Biochemist: The target is a PIN domain-containing protein from Sphingomonadales.

Target sequence: MTSFVDTSVLFELLETDAKDHQWCRDHIAKAKALGPVFVSDAAYSELSYGMKSVAEVDEAISALALARCGYTDAALFRAAKAFRKYKEENKGPKEGVLPDFFIGALAETEKKPLITRDTKKVSTYFPDLEIISPGS

Starting minibinder sequence: SEALERHKQEFLALIRRRAAEYGLPDLANVESLNPDDDDDDDEDPNDPEARQRRHFRRYRRFILNALDFVLNQ

Computed backbone of the complex, before any changes:
């Protein structure tokens, strides 16, 4: 069984003094025992924010022994529709939220669970998505 | 296992190579990797050398935490 992780969990895993570090460590390890754990293009982009090069991002993902999964037309379409619904319901929020919808849409359309710390938007706008998160 | 040891040695060699590329040989030694011995919080955030040092410490910490995770999962 394969699964997806988002950037919220990756940063927590990579920072030993983070609040949910041990939870992320345990659950990503469990997921890796069941199959590949994927980093989407959107999560890659967000992880890249603090990196100096593509090589550094690739090295971090490779050091974690995580896999990559690219975007399908279905996931891209679904992300846009979820984002549009969010904007209609939330009085026109900023474009900075669109990456969250990309991550949720890929996991939902691939019918795979998403391991995330940031559940509010994803649970609301991707009701068919299985979410694995701290405190749920 | 031999695969896990190769994985570890590959990334330790990478850290050493990156330290040299960034001109930070004092940060190449993996034996001094206690997170608490990184006290760059005092450094001037506007100094380009301090920024590069902070960046490399963060990158190195990510790689080492990733190795610890993989080797001990």
């Amino acid at each position: 069984m394969t699964s997806f992780v988002d950037t919220s969990v990756l940063f927590e895993l990579l920072e030993t003094d983070a609040k949910d570090h041990q939870w992320c460590r345990d659950h990503i390890a469990k997921a890796k025992a069941l199959g590949p754990v994927f980093v989407s293009d959107a999560a890659y982009s967000e992880l890249s924010y603090g990196m100096k090069s593509v090589a550094e991002v690739d090295e971090a993902i490779s050091a974690l022994a995580l896999a990559r999964c690219g975007y399908t037309d279905a996931a891209l379409f679904r992300a846009a529709k979820a984002f549009r619904k969010y904007k209609e319901e939330n009085k026109g929020p900023k474009e900075g939220v669109l990456p969250d919808f990309f991550i949720g849409a890929l996991a939902e359309t691939e019918k795979k669970p998403l391991i995330t710390r940031d559940t509010k938007k994803v649970s609301t706008y991707f009701p068919d998505l299985e979410i694995i998160s701290p405190g749920s | 296992s031999e695969a896990l040891e190769r994985h570890k040695q590959e990334f330790l060699a990478l850290i050493r190579r990156r330290a040299a590329e960034y001109g930070l040989p004092d940060l190449a030694n993996v034996e001094s990797l206690n997170p608490d011995d990184d006290d760059d919080d005092d450094e001037d955030p506007n100094d380009p050398e301090a920024r590069q040092r902070r960046h490399f410490r963060r990158y190195r910490r990510f790689i080492l935490n990733a190795l610890d995770f993989v080797l001990n999962q």

Structural biologist: All structures and binding effects here are computed predictions, not measurements.

Biochemist: If the binder took on F11E, N65R and A66V, would it lose grip on the target?

Structural biologist: Yes, its predicted grip would loosen sharply. Originally, F11 in the binder's first helix rests against target E59, S62 and A63. In its second helix, N65 hydrogen-bonds to the backbone of target L14, and A66 fits against target A63 and L64. The variant has no reliable pose, so new contacts are unknown, though glutamate near target E59 could be repelled. The starting design remains our baseline.

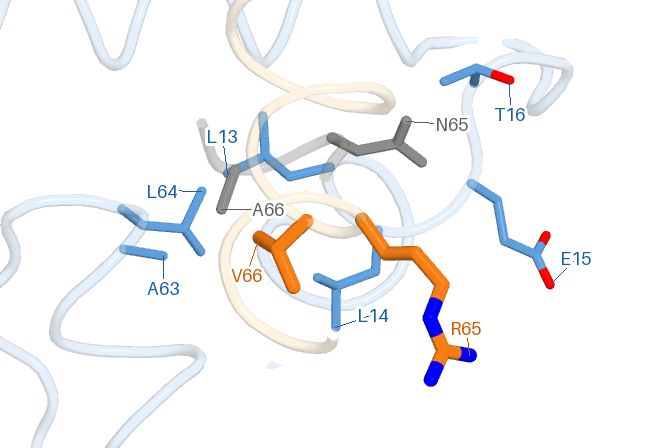
A66V and N65R near target L14, A63 and L64, with old side chains gray, new ones orange and target residues blue. Here and below, any dashes link polar atoms that lie close in one sampled model; some don't hold up in repeat predictions, and the text doesn't count them.

Biochemist: Does the N65V, A66M, F69R variant lose affinity?

Structural biologist: Yes, predicted affinity falls steeply, and the model cannot place the binder with confidence. Binder F69 normally lies among target L13, R25, I28, A29, K32 and L64, a greasy patch with basic neighbors that probably suits arginine poorly. But valine also cannot replace N65's side-chain hydrogen bond, and methionine may crowd position 66, so the blame stays shared.

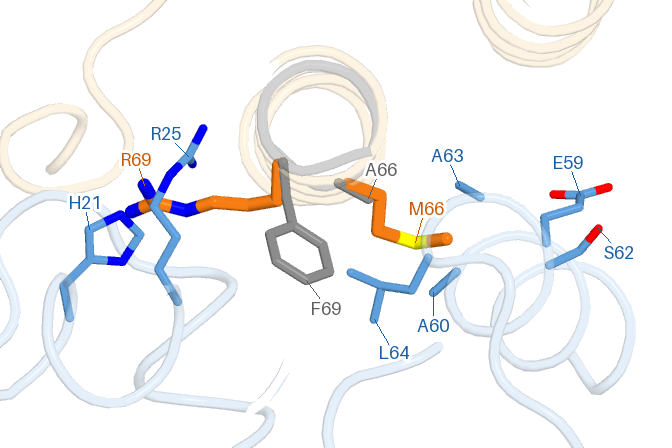
F69R and A66M laid onto the baseline pose, near target R25, A63 and L64.

Biochemist: What does L14A do to the binder's affinity?

Structural biologist: It raises predicted affinity, and this variant becomes the baseline. Leucine in the binder's first helix lies against target E59, whereas alanine only grazes it. Removing a greasy group from beside a carboxylate may help, but that is an inference. Binder D68 also loses its backbone hydrogen bond to target R25, so the contacts alone don't explain the gain.

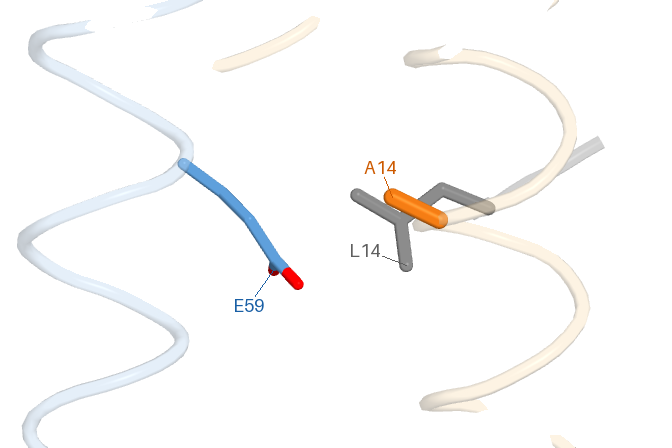
L14A beside target E59.

Biochemist: How would binding shift if the binder took on R18V?

Structural biologist: It would likely weaken greatly in the model. R18 reaches from the binder's first helix to form a salt bridge with target E59. Valine is short and uncharged, and with it no dependable pose emerges. As this is a lone mutation, it suggests that the arginine's charge and reach matter.

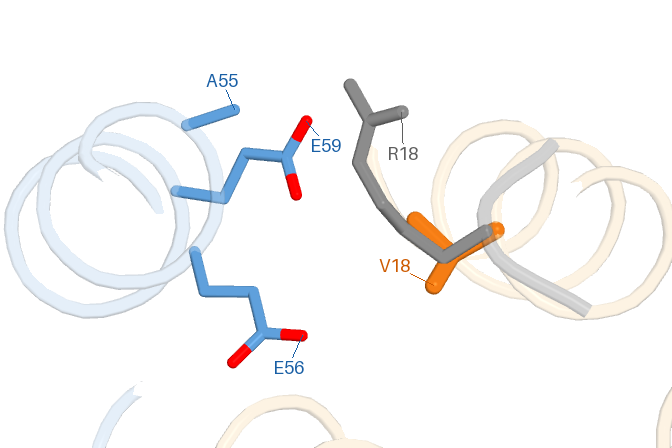
R18V near target A55, E56 and E59.

Biochemist: Does binding get worse or better with F11E, R61L and Q73W?

Structural biologist: Much worse, by prediction. Binder F11 again gives up the ring that covers target E59, S62 and A63. In the baseline, binder R61 just brushes target L14 and E15, and the terminal Q73 touches target A29. The variant's placement is too uncertain to read contacts from. F11E is a plausible cause, but it is not isolated.

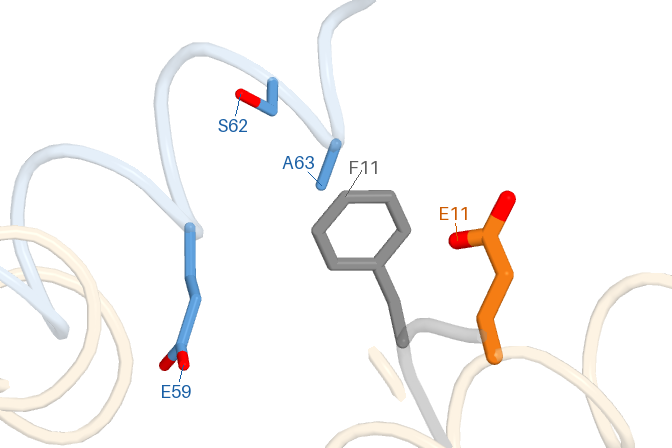
F11E laid onto the baseline pose, near target E59, S62 and A63.

Biochemist: In the model, does D36H tighten or loosen the complex?

Structural biologist: Neither; the modelled complex is about as stable. Position 36 lies in a binder loop, and neither aspartate nor histidine keeps contact with the target, which probably explains why the lost charge matters little. The baseline keeps D36.

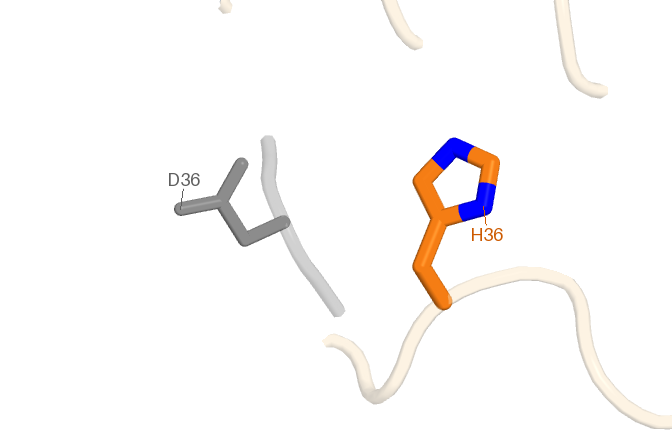
D36H, with the old binder laid onto the new pose and no target residue close enough to draw.

Biochemist: If the R54Q variant were made, would it lose grip?

Structural biologist: No, its predicted grip stays about the same. Position 54 is in the binder's second helix, but neither side chain engages the target steadily. Unlike R18, this arginine has no target partner to lose. The baseline keeps R54.

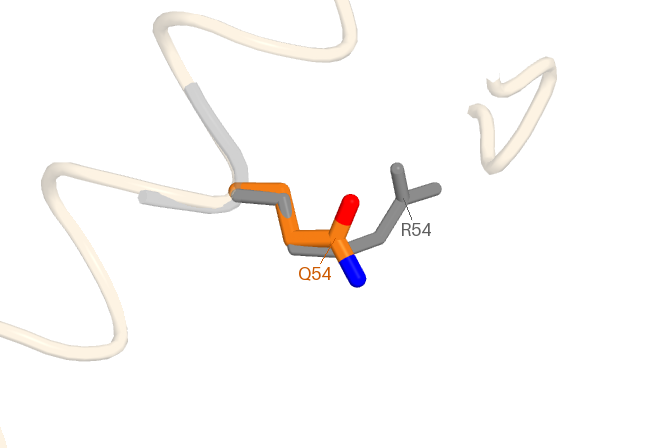
R54Q, with no target residue close enough to draw.

Biochemist: Does the H7S variant lose affinity?

Structural biologist: Yes, a great deal of predicted affinity is lost. H7, in the binder's first helix, leans on target A63 and hydrogen-bonds to its backbone. Serine makes no lasting contact. It can form hydrogen bonds, but is probably too short to reach that backbone.

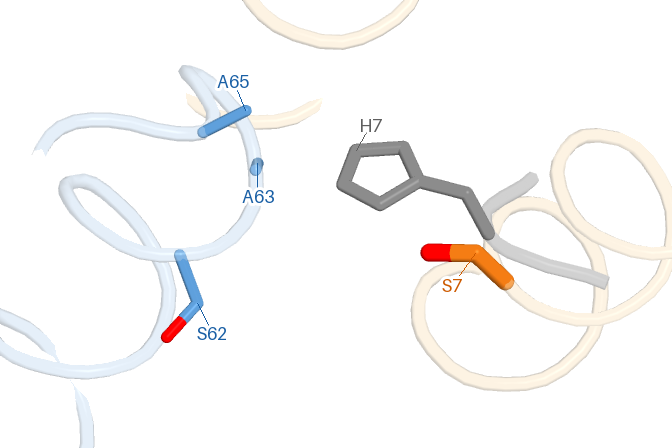
H7S near target S62, A63 and A65.

Biochemist: What do F11E, H55E and Y59K do to affinity?

Structural biologist: They lower it drastically in the prediction, leaving no trustworthy pose. In the baseline's second helix, H55 touches target K52, while Y59 rests on target E56 and hydrogen-bonds to target E59. Together with binder F11, these are rings lying on the target, and all become charged chains. Glutamates may fit badly near this acidic stretch, though the individual effects cannot be separated.

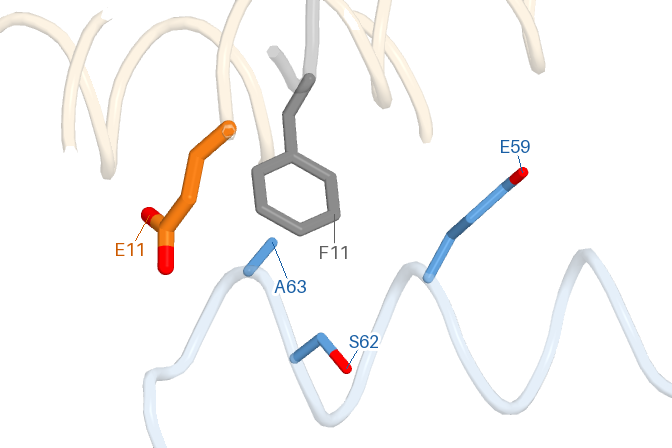
F11E laid onto the baseline pose, beside target E59, S62 and A63.

Biochemist: How would binding shift with H7M?

Structural biologist: It would likely weaken a lot in the model. Methionine, like serine, fails to hold the binder's contact with target A63. It has length but lacks histidine's hydrogen-bond donor. Taken together, the substitutions suggest that this position needs both reach and a polar group aimed at the target backbone.

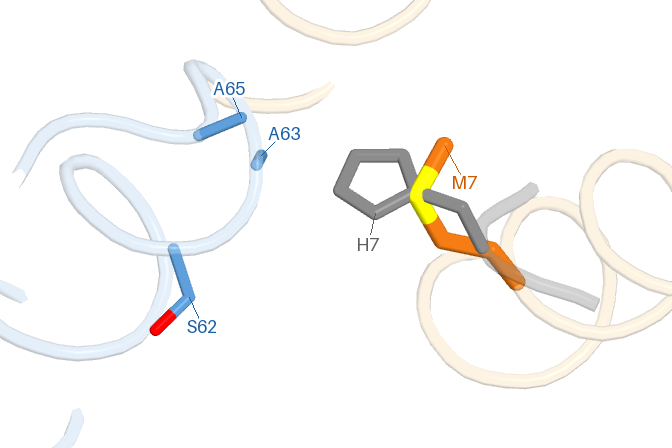
H7M near target S62, A63 and A65.

Biochemist: Is binding worse or better with A14K, Y22H and R61H?

Structural biologist: Worse, the model indicates. Y22, in the binder's first helix, lies against target K52 and E56 and hydrogen-bonds to E56; the shorter histidine loses those contacts. Binder K14 presses on target E59 more than alanine does, but without a salt bridge. Binder H61 skims target L14 and E15, as arginine does, and also T16. Losing tyrosine is the likeliest cost, though it is not tested alone.

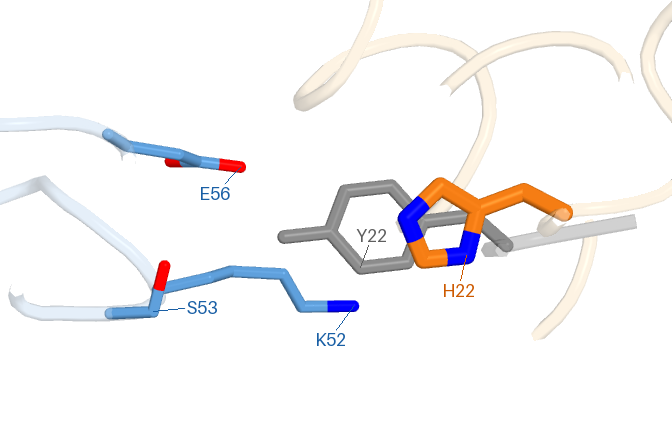
Y22H near target K52, S53 and E56.

Biochemist: In the model, do F11W, Y22W and F69T tighten or loosen the complex?

Structural biologist: They loosen the modelled complex severely, and no credible pose remains. Tryptophan may be too bulky where binder F11 meets target A63, or misplace the hydrogen bond from binder Y22 to target E56. Threonine would cover much less of the patch around target L13, I28 and L64 than binder F69 does. Any of these could contribute.

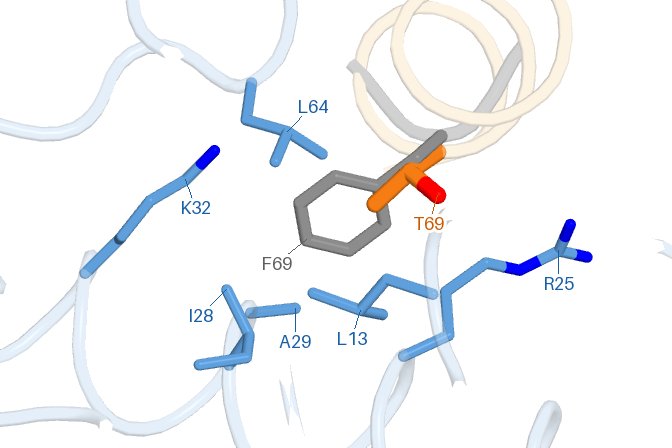
F69T among target L13, R25, I28, A29, K32 and L64.

Biochemist: If the R6A, R57K, F62M variant were made, would it lose grip?

Structural biologist: No, its predicted grip would tighten, and all three mutations enter the baseline. Binder positions 6 and 57 have no steady target contact before or after. In the binder's second helix, F62 touches target F11, L14, E15 and M51; methionine keeps these except target F11. Its flexible chain may settle better on this mostly nonpolar surface, but the credit belongs to the set.

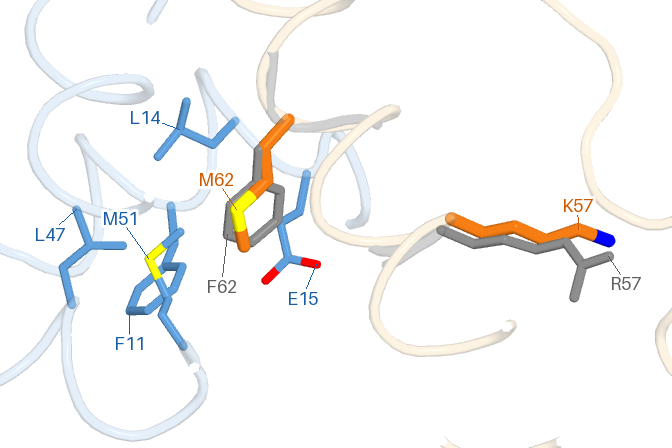
F62M and R57K, with target F11, L14, E15, L47 and M51.

Biochemist: Does the I63F variant lose affinity?

Structural biologist: Yes, predicted affinity drops heavily. I63, in the binder's second helix, sits against target E59 and A60. Phenylalanine keeps both and reaches target A63, while neighboring binder M62 loses touch with target E15. The larger ring may wedge the helices out of their fit, so an added contact need not help.

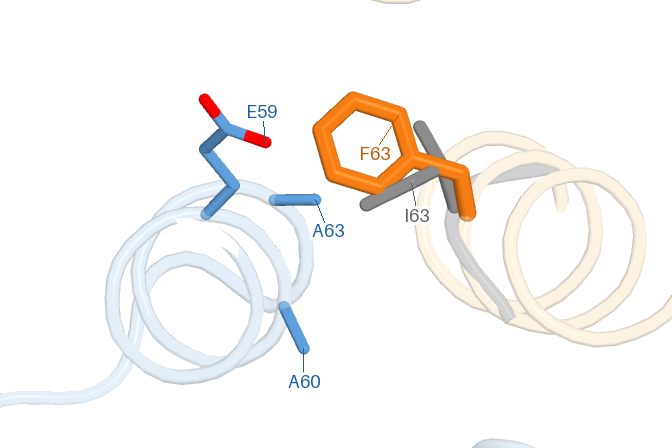
I63F against target E59, A60 and A63.

Biochemist: What do Y22V, R58E and M62F do to affinity?

Structural biologist: They lower predicted affinity greatly. Binder V22 loses tyrosine's contact with target K52 and its hydrogen bond to target E56. Binder R58 forms a salt bridge with target E15 and a hydrogen bond to the backbone of target G50; glutamate loses both and may repel E15. Binder F62 regains target F11 but loses E15. Since earlier baselines accommodate F62, the lost polar links are the stronger suspects.

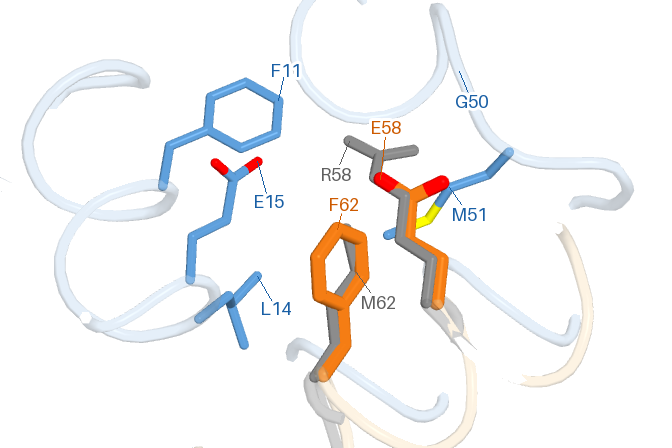
M62F and R58E near target F11, L14, E15, G50 and M51.

Biochemist: How would binding shift with Y22F, Y59F and F69D?

Structural biologist: It would likely weaken dramatically, with no convincing pose predicted. The binder's tyrosines lose the hydroxyls that bond to target E56 and E59. Aspartate at binder position 69 puts a charge against target L13, I28 and L64, which nearby target R25 and K32 may not offset. We cannot tell what the hydroxyls alone are worth.

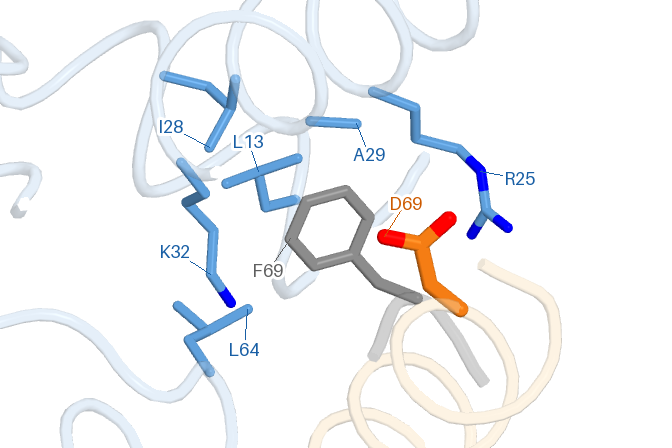
F69D laid onto the baseline pose, among target L13, R25, I28, A29, K32 and L64.

Biochemist: Does binding get worse or better with R17A, E31D and K57R?

Structural biologist: Most likely neither, according to the model. Alanine removes the salt bridge between binder R17 and target E59, while binder positions 31 and 57 stay clear of the target. Binder A14, H55 and Q73 gain contacts with target E59, E56 and A29, respectively, which may compensate. R17 thus looks more dispensable than R18. The baseline stays as it is.

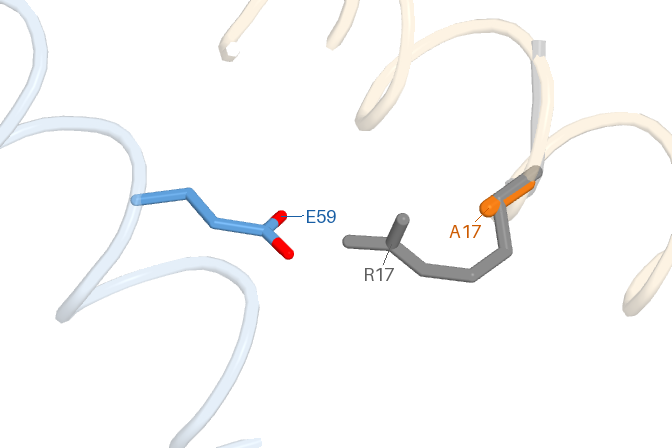
R17A beside target E59.

Biochemist: Which design comes out best overall?

Structural biologist: The one carrying R6A, L14A, R57K and F62M. It has a confident modelled interface and is predicted to bind far better than the start.

Final sequence: SEALEAHKQEFLAAIRRRAAEYGLPDLANVESLNPDDDDDDDEDPNDPEARQRRHFKRYRRMILNALDFVLNQ

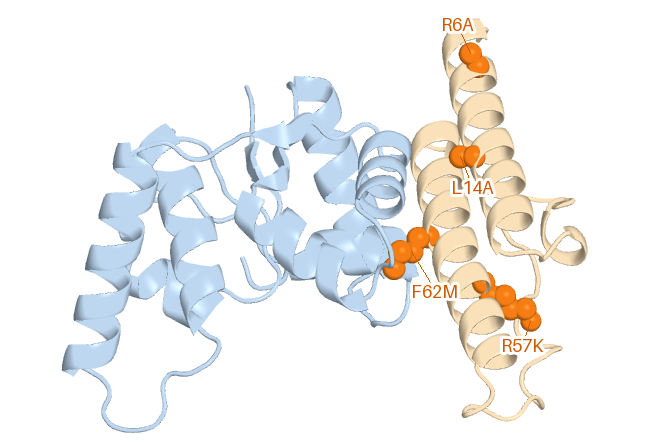
The final complex, with the target pale blue, the binder pale orange and side chains that differ from the start as orange spheres.

Biochemist: What does this target want from a binder?

Structural biologist: The predictions favor hydrogen-bond donors and positive charge facing its acidic residues, with closely sized nonpolar groups alongside. Single mutations give the clearest evidence: histidine at binder position 7 for the backbone of target A63, arginine at 18 for target E59, isoleucine rather than a bulky ring at 63, and alanine over leucine at 14.

Combined mutations give less certain support for binder tyrosines at 22 and 59, bonding to target E56 and E59, and arginine at 58 for target E15. They also favor phenylalanine at 11 against target A63 and at 69 on the patch around target I28 and L64, with methionine at 62 against target L14 and M51. Binder H55, N65 and A66 appear worth keeping, while positions 36 and 54 tolerate the changes tried.

The predictions disfavor acids facing the target's glutamates, charged or small residues replacing the interface phenylalanines, extra bulk where the helices already meet, and side chains that cannot reach or bond to the polar partners of H7, R18 and Y22.